The target is 16S rRNA aminocarboxypropyltransferase from Methanosphaera stadtmanae.

Target sequence: MMKIVIYHSNECDPKRCTSIKLQKQNKVAITHNMRKIPYNAIVLDAEADKAVSREDREKITKYGLSALDCSWKKLKKSSFNFKSKKNHRLLPFLVAANPVNYGKPCILSSAEALSAALYIVGYKDEARDLMNSFKWGPHFITLNENLLEAYSEAKNSTEIVEVQNEFLGGK

Starting minibinder sequence: MSEEEKLRKFRRRKRFFLKTVEKFLKIALETDDPEYVEFLLFQLAMFRRLFLRNMAEIFEEER

Modelled complex:
Amino acid sequence: MMKIVIYHSNECDPKRCTSIKLQKQNKVAITHNMRKIPYNAIVLDAEADKAVSREDREKITKYGLSALDCSWKKLKKSSFNFKSKKNHRLLPFLVAANPVNYGKPCILSSAEALSAALYIVGYKDEARDLMNSFKWGPHFITLNENLLEAYSEAKNSTEIVEVQNEFLGGK
Amino acid sequence: MSEEEKLRKFRRRKRFFLKTVEKFLKIALETDDPEYVEFLLFQLAMFRRLFLRNMAEIFEEER
Repeated sequence: MMKIVIYHSNECDPKRCTSIKLQKQNKVAITHNMRKIPYNAIVLDAEADKAVSREDREKITKYGLSALDCSWKKLKKSSFNFKSKKNHRLLPFLVAANPVNYGKPCILSSAEALSAALYIVGYKDEARDLMNSFKWGPHFITLNENLLEAYSEAKNSTEIVEVQNEFLGGK
Repeated sequence: MSEEEKLRKFRRRKRFFLKTVEKFLKIALETDDPEYVEFLLFQLAMFRRLFLRNMAEIFEEER
């Protein structure tokens, strides 16, 4: 029912790429063509101006959720221009559980990012299902339980930022 | 911000931090993978540094 489409630029190690594992389990679709990202979908984007929130649930249900699994340098240089970033969202602070980025603080894998977005907008069972594809996946939910529950209760992006500040400070 | 408000913020962030530490330790005790234990301890150290930085910000506001 819910569409999950990942733009994949082949920049990651295939053996460590969570997007490929999810595709092999038929949980997401992968495209190498940015134009195949549904134009009304919510797109996870670390450089977005707005945090994902419950307000995004209806769009995710109707049009889907997407992630960009590529370097931001290559996105800025690509021939693809996003028509608008109004449906792009960033994630608030969360603790990574995937060891693939060991040594890099707080960098979420694509699977973790998608799971977090689903959890925050209220699709908690779907978020857990994505994480169940990975041995470390349930730990992502456990480590972040208090944050994810608080973010999921936030009504809008402003409240997401207020929750983050309440627990972690504003900087 | 009043001293009472600063203390209330500190208590809330401390509780959140320590409850998260508890989850790190639980997972570390349950896993049989020594490399994952090492990863969890590294992540915990990073999380501790974040907590300490944020607490210093509460108490360093101008009077």

Every structure and binding outcome here is a computed prediction, not a measurement.

## Candidate 1: F16H

The starting design is the first template, the design to beat. Its F16, in helix 1, rests against target N146, L147, F167 and L168. Claim: F16H makes a better binder. Agree or disagree?

Prediction: Disagree; modelled binding is slightly worse. H16 keeps only L147 and F167, probably because its smaller, more polar ring covers this largely hydrophobic patch less well.

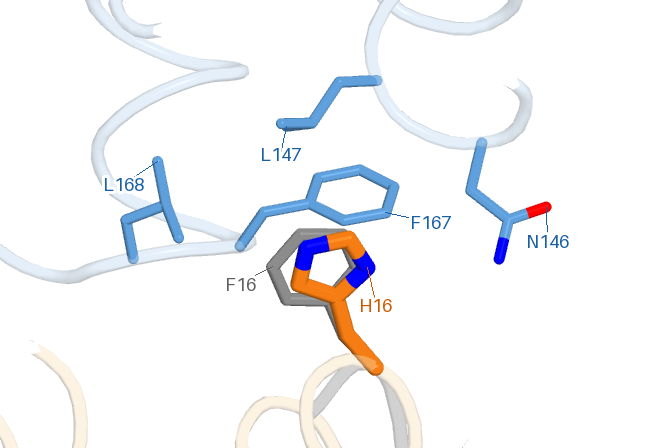
F16H beside target N146, L147, F167 and L168, with the old side chain gray, the new orange and the target residues blue. The close-ups each come from a single predicted structure, whose polar contacts are dashed; some don't hold up in repeat predictions, and the text doesn't count them.

## Candidate 2: F16H, K19E, F39N, E60A

Binder F16 covers that same patch, K19 grazes target N146, and E60 has no steady partner. In helix 2, F39 lies against target A97, N98, P99 and Y102. Do these changes raise, lower or preserve binding?

Prediction: They raise predicted binding, and this becomes the template. E19 hydrogen-bonds to target N146, and N39 to the N98 backbone while still touching P99 and Y102. H16 meets L147 and F167; A60 stays free. The new bonds may outweigh the cost of H16, though no change can take sole credit.

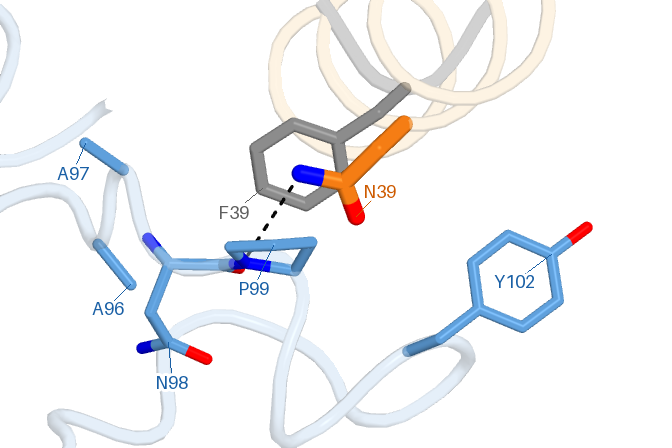
F39N beside target A97, N98, P99 and Y102.

## Candidate 3: E3M, Q43R, M46E

Binder E3 makes no lasting contact, Q43 brushes target A96, K104 and C106, and M46 leans on P105. Are these changes bad news for binding?

Prediction: No, they are slightly good news in the model, and the template takes all three. R43 touches target A96 and C106 and hydrogen-bonds to the A96 and N98 backbones and the N98 side chain. E46 keeps P105 and bonds to the C106 backbone, while M3 stays free. Polar side chains plausibly suit this loop's exposed backbone.

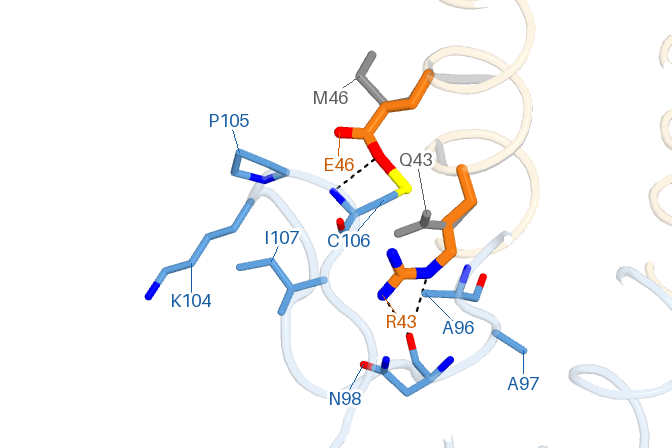
Q43R and M46E beside target A96, N98, P105 and C106.

## Candidate 4: R8H, R13K, K23F

Binder R8 forms a salt bridge with target E166. R13 bonds to the target's N165 backbone and touches F167, L168 and G169. K23 lies across target T142 and L143 and pairs with E145. Statement: these changes would impair recognition. True?

Prediction: True; computed recognition is far worse, and the binder cannot be placed reliably. Removing the charges facing E145 and E166 may contribute, but the changes cannot be judged separately.

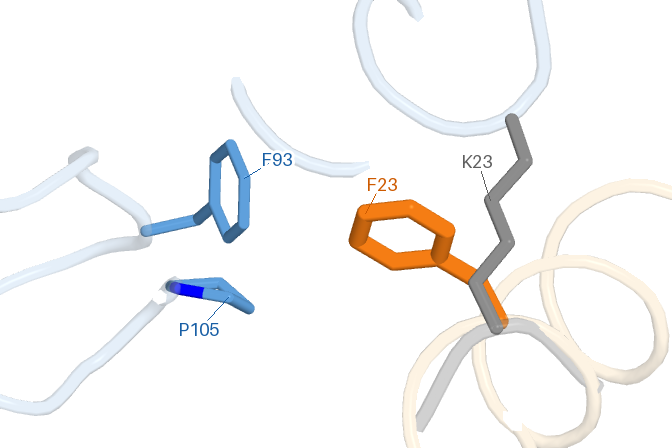
K23F with target F93 and P105, the old binder overlaid on the candidate.

## Candidate 5: N39W

Binder N39 hydrogen-bonds to the target's N98 backbone. How would you describe the impact of N39W on binding?

Prediction: Probably negative in the model. W39 rests on target P99 and Y102 instead, and binder R43 loses its packing against A96. The bulky ring may unsettle its neighbours' fit.

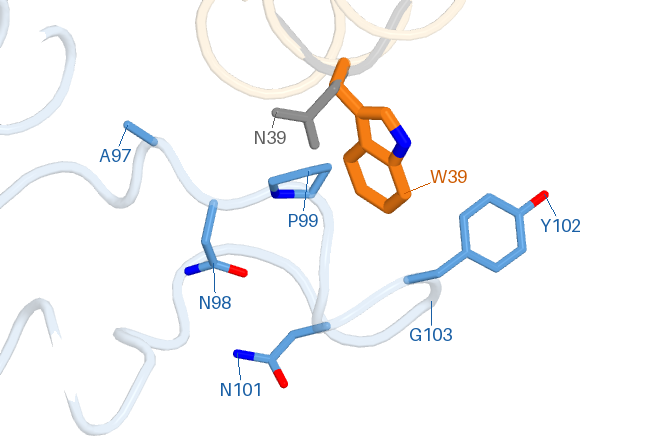
N39W beside target N98, P99 and Y102.

## Candidate 6: R12H, F24W, R43F

Binder R12 pairs with target E166, F24 sits against V95 and L143, and R43 bonds to A96 and N98. Claim: this candidate binds better than the template. Agree or disagree?

Prediction: Disagree; predicted binding is far worse, with no trustworthy arrangement of the complex. A lost charge, crowding at position 24 and lost hydrogen bonds are all possible causes.

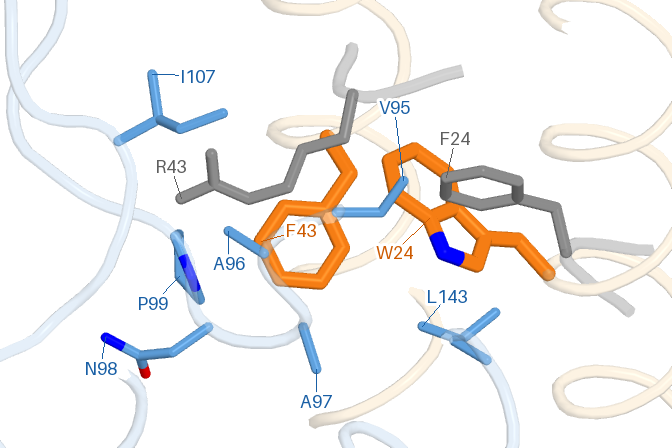
R43F and F24W beside target V95, A96, N98 and L143.

## Candidate 7: R8E, N39F, R43E

Binder R8 pairs with target E166, while N39 and R43 bond to the loop around target N98. Do these changes raise, lower or preserve binding?

Prediction: They roughly preserve computed binding, so the template stays. E8 leaves E166, F39 covers target A97 to P99 and Y102, and E43 bonds to the C106 backbone. The new contacts may offset those lost.

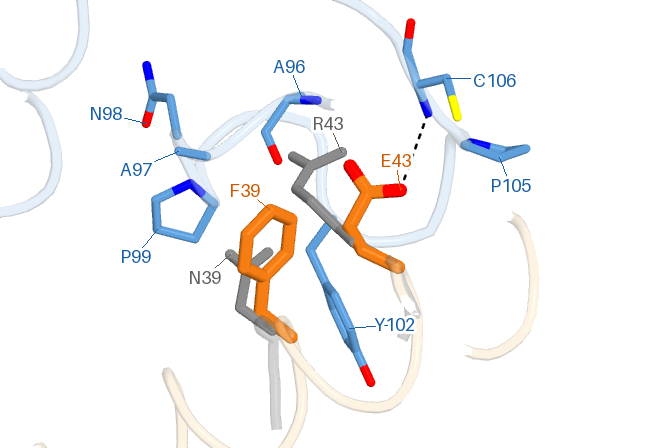
R43E and N39F beside target A96, N98, Y102 and C106.

## Candidate 8: T20I

Binder T20, in helix 1, only just reaches target L143. Is T20I bad news for binding?

Prediction: Yes, binding is expected to weaken. I20 gains target L147, but binder H16 loses that residue and R13 loses F167. The larger side chain seems to displace its neighbours.

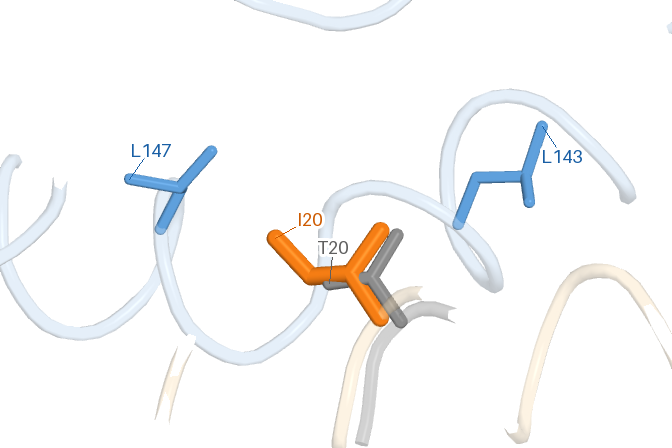
T20I beside target L143 and L147.

## Candidate 9: H16F, E46M, L50I

Binder H16 touches target L147 and F167, E46 holds P105 and C106, and L50 meets F93. Statement: these changes would impair recognition. True?

Prediction: True, modelled recognition suffers. F16 adds target N146 and I50 adds L168, but M46 keeps only P105. The backbone bonds from binder positions 46 and 39 both disappear, and extra packing apparently fails to compensate.

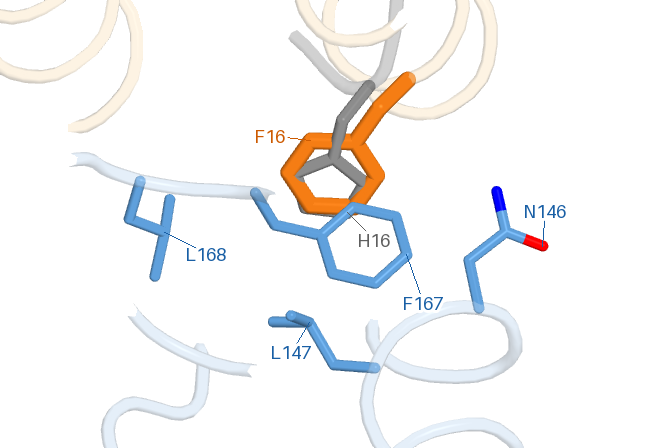
H16F beside target N146, L147, F167 and L168.

## Candidate 10: F24Y

Binder F24 nestles against target V95 and L143. How would you describe the impact of F24Y?

Prediction: Most likely negative for computed binding. Y24 keeps L143 but loses V95, and binder K23 loses its salt bridge to E145. A hydroxyl may fit poorly in this nonpolar spot.

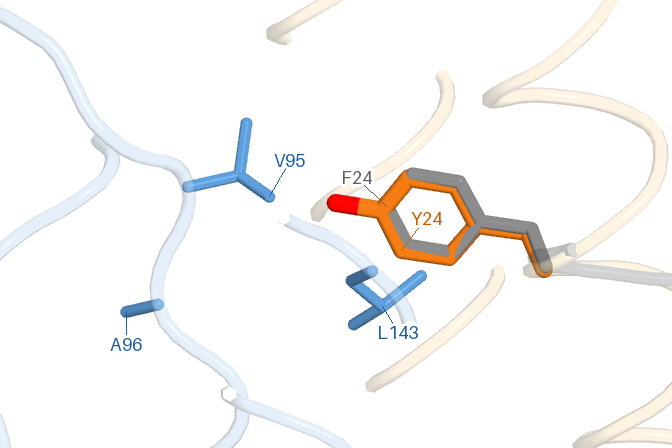
F24Y beside target V95, A96 and L143.

## Candidate 11: R8E, R12K, E19K, N39A

Binder R8 and R12 pair with target E166, E19 bonds to N146, and N39 to the N98 backbone. Claim: this candidate is the better binder. Agree or disagree?

Prediction: Disagree; predicted binding is about equal, and the template stays. Those polar links go, while K12 lies against target E166 and F167 and A39 touches P99. New backbone bonds from binder K23 and R43 may help balance the losses.

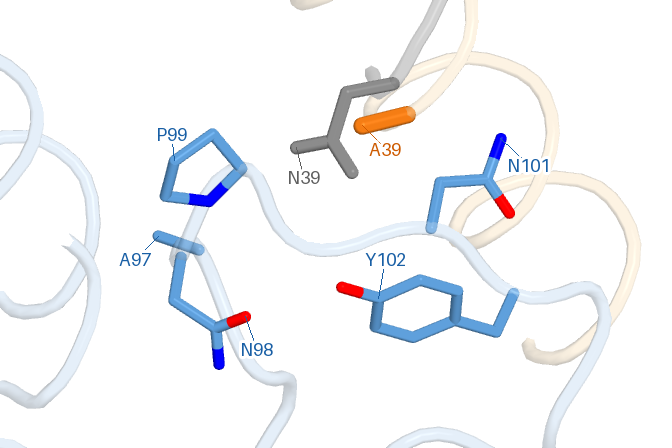
N39A beside target N98, P99 and Y102.

## Candidate 12: R12K, K23V, R43N, N54H

Binder R12 and K23 pair with target E166 and E145 respectively. R43 bonds to target A96 and N98, and N54 to the L168 backbone. Do these changes raise, lower or preserve binding?

Prediction: They lower modelled binding sharply. Much of the packing survives and H54 keeps its backbone bond, but both salt bridges vanish, and neither N43 nor N39 bonds to target N98. Together, these polar losses may explain the drop.

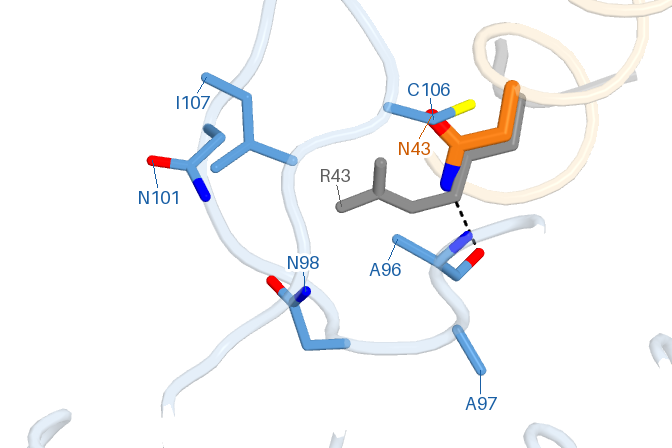
R43N beside target A96, N98 and C106.

## Candidate 13: T20M

Binder T20 makes only glancing contact with target L143. Is T20M bad news?

Prediction: Yes, expected binding is worse. M20 settles against L143, but binder H16 loses target L147 and R13 loses F167. Isoleucine causes the same losses, suggesting little room for bulk here.

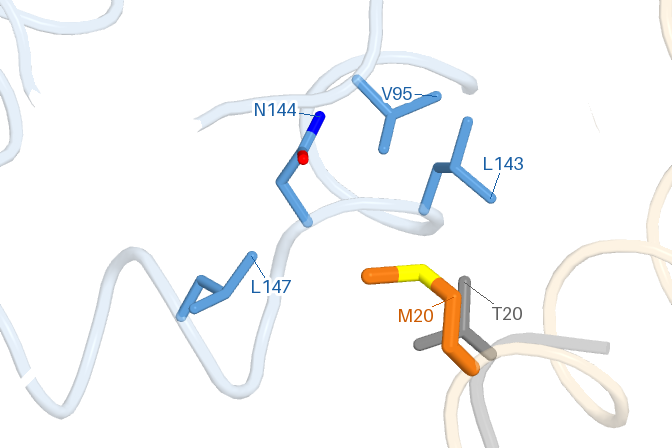
T20M beside target V95, L143 and L147.

## Candidate 14: R13Y, H16F, N39F, F42Y

Binder R13 and N39 bond to the target backbone at N165 and N98. H16 touches target L147 and F167, and F42 touches G103 and K104. Statement: these changes would impair recognition. True?

Prediction: True, predicted recognition is far worse. All four rings find contacts, Y13 and F16 around target F167, and F39 and Y42 around Y102. However, the backbone bonds to N165 and N98 go, which may matter more than the packing gained.

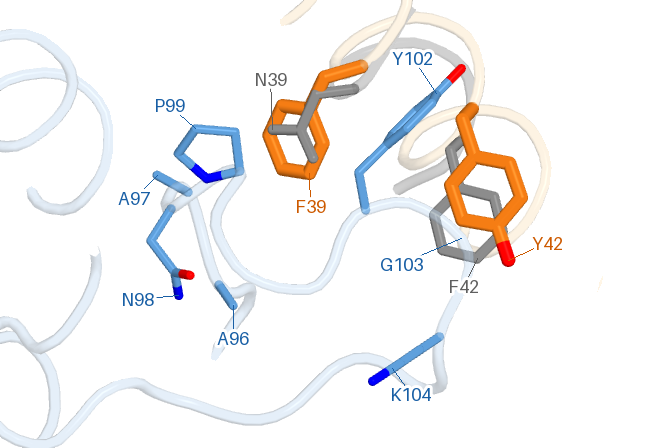
N39F and F42Y beside target N98, P99, Y102 and G103.

## Candidate 15: R12K, H16F, N39A

Binder R12 pairs with target E166, H16 meets L147 and F167, and N39 bonds to N98. How would you describe the impact of these changes?

Prediction: Negative for computed binding. K12 keeps the salt bridge, and A39 trades the bond for contact with target Y102. F16 gains N146 and L168 while binder R13 loses F167 and L168, so the two may compete for space.

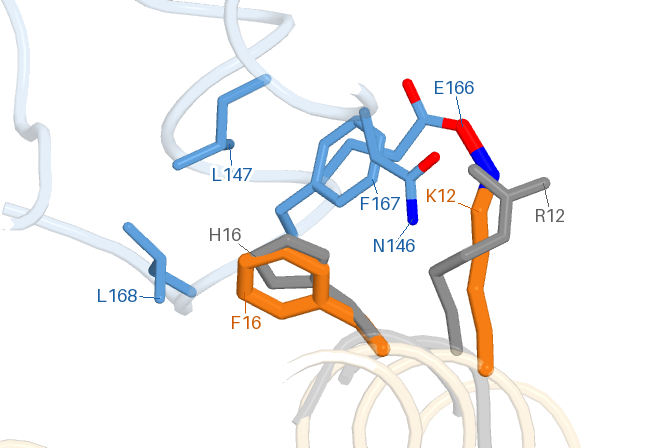
H16F and R12K beside target L147, E166, F167 and L168.

## Candidate 16: K9L

Binder K9, in helix 1, has no consistent target partner. Claim: K9L makes a better binder. Agree or disagree?

Prediction: Agree, it is predicted to bind better and becomes the template. L9 rests against target E166, and binder R53 and N54 gain backbone bonds to K171 and G170. Leucine favors helices and may help seat the target's C-terminal end.

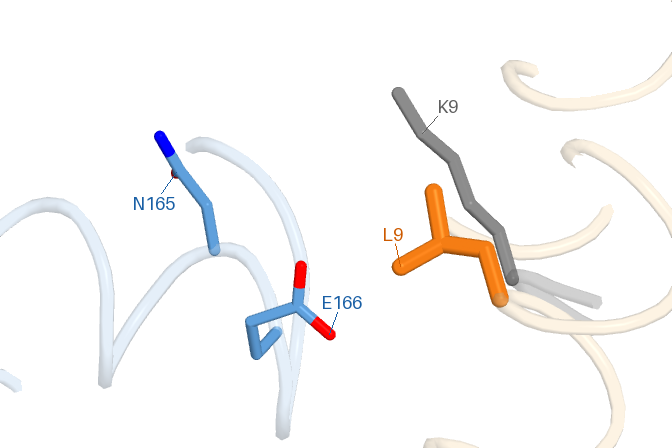
K9L beside target N165 and E166.

## Candidate 17: S2T, R12K, E61P

Binder S2 and E61 sit in the terminal loops without steady contacts, while R12 pairs with target E166. Do these changes raise, lower or preserve binding?

Prediction: They roughly preserve modelled binding, and the template stays. T2 and P61 remain free, and K12 swaps the salt bridge for packing against target E166 and F167, perhaps an even trade.

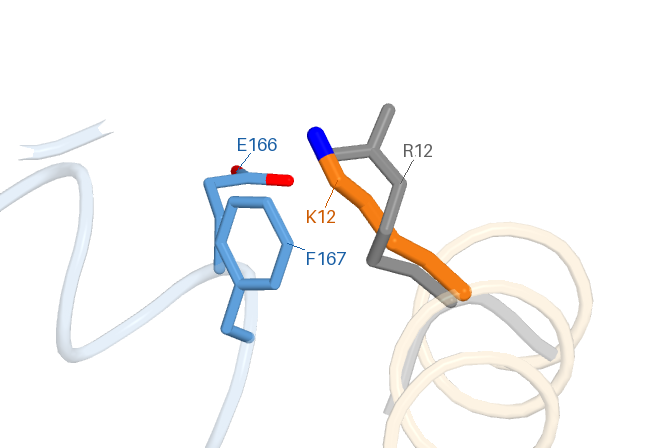
R12K beside target E166 and F167.

## Candidate 18: L7I, R12K, E35D

Binder L7 and E35 make no lasting contact, and R12 pairs with target E166. Are these changes bad news?

Prediction: Neither good nor bad for expected binding, so the template stays. K12 keeps the salt bridge and adds target F167, D35 skims Y102, and I7 stays free. Some backbone bonds elsewhere disappear, and the contacts do not clearly explain why that costs so little.

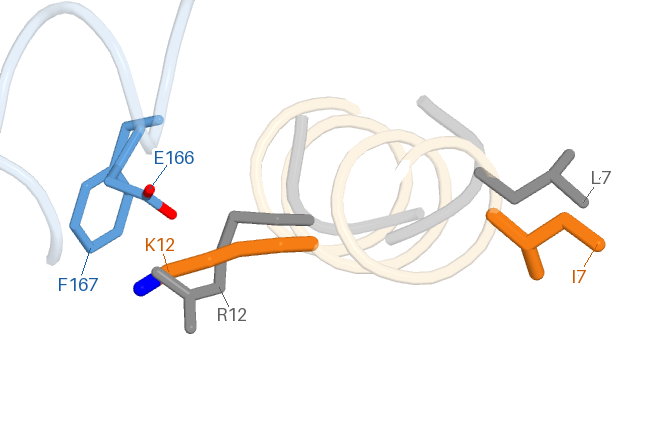
R12K and L7I with target E166 and F167.

## The resulting design

Candidate 16 is the overall best, predicted to bind far better than the start, with a confidently modelled interface. It carries E3M, K9L, F16H, K19E, F39N, Q43R, M46E and E60A.

Final sequence: MSMEEKLRLFRRRKRHFLETVEKFLKIALETDDPEYVENLLFRLAEFRRLFLRNMAEIFAEER

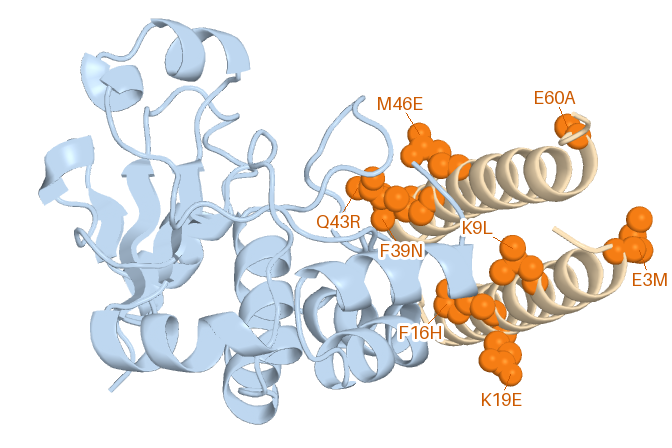
The final complex, with the target pale blue, the binder pale orange and the changed side chains as orange spheres.

## What this target wants

On binder helix 1, the predictions favor positive side chains facing the target's acids: K23 at E145, and R8 and R12 at E166, although those two appear replaceable. R13 and E19 supply hydrogen bonds to target N165 and N146, and H16 covers L147 and F167. Single changes give the clearest guidance: leucine at 9, a small residue such as threonine at 20, and probably phenylalanine over tyrosine at 24.

On helix 2, they favor polar side chains that bond to the target's loop backbone from A96 to C106. N39, R43 and E46 do this alongside Y36, though F39 with E43 fares similarly in one combination. Nonpolar F47 and L50 cover target F93, while R53 and N54 hold the target's C-terminal backbone.

The predictions argue against extra bulk at binder position 20, probably against tryptophan at 39, and against trading several polar contacts for packing. Every candidate replacing R13 or K23 fares far worse, always with other changes present, so keeping both is the cautious choice.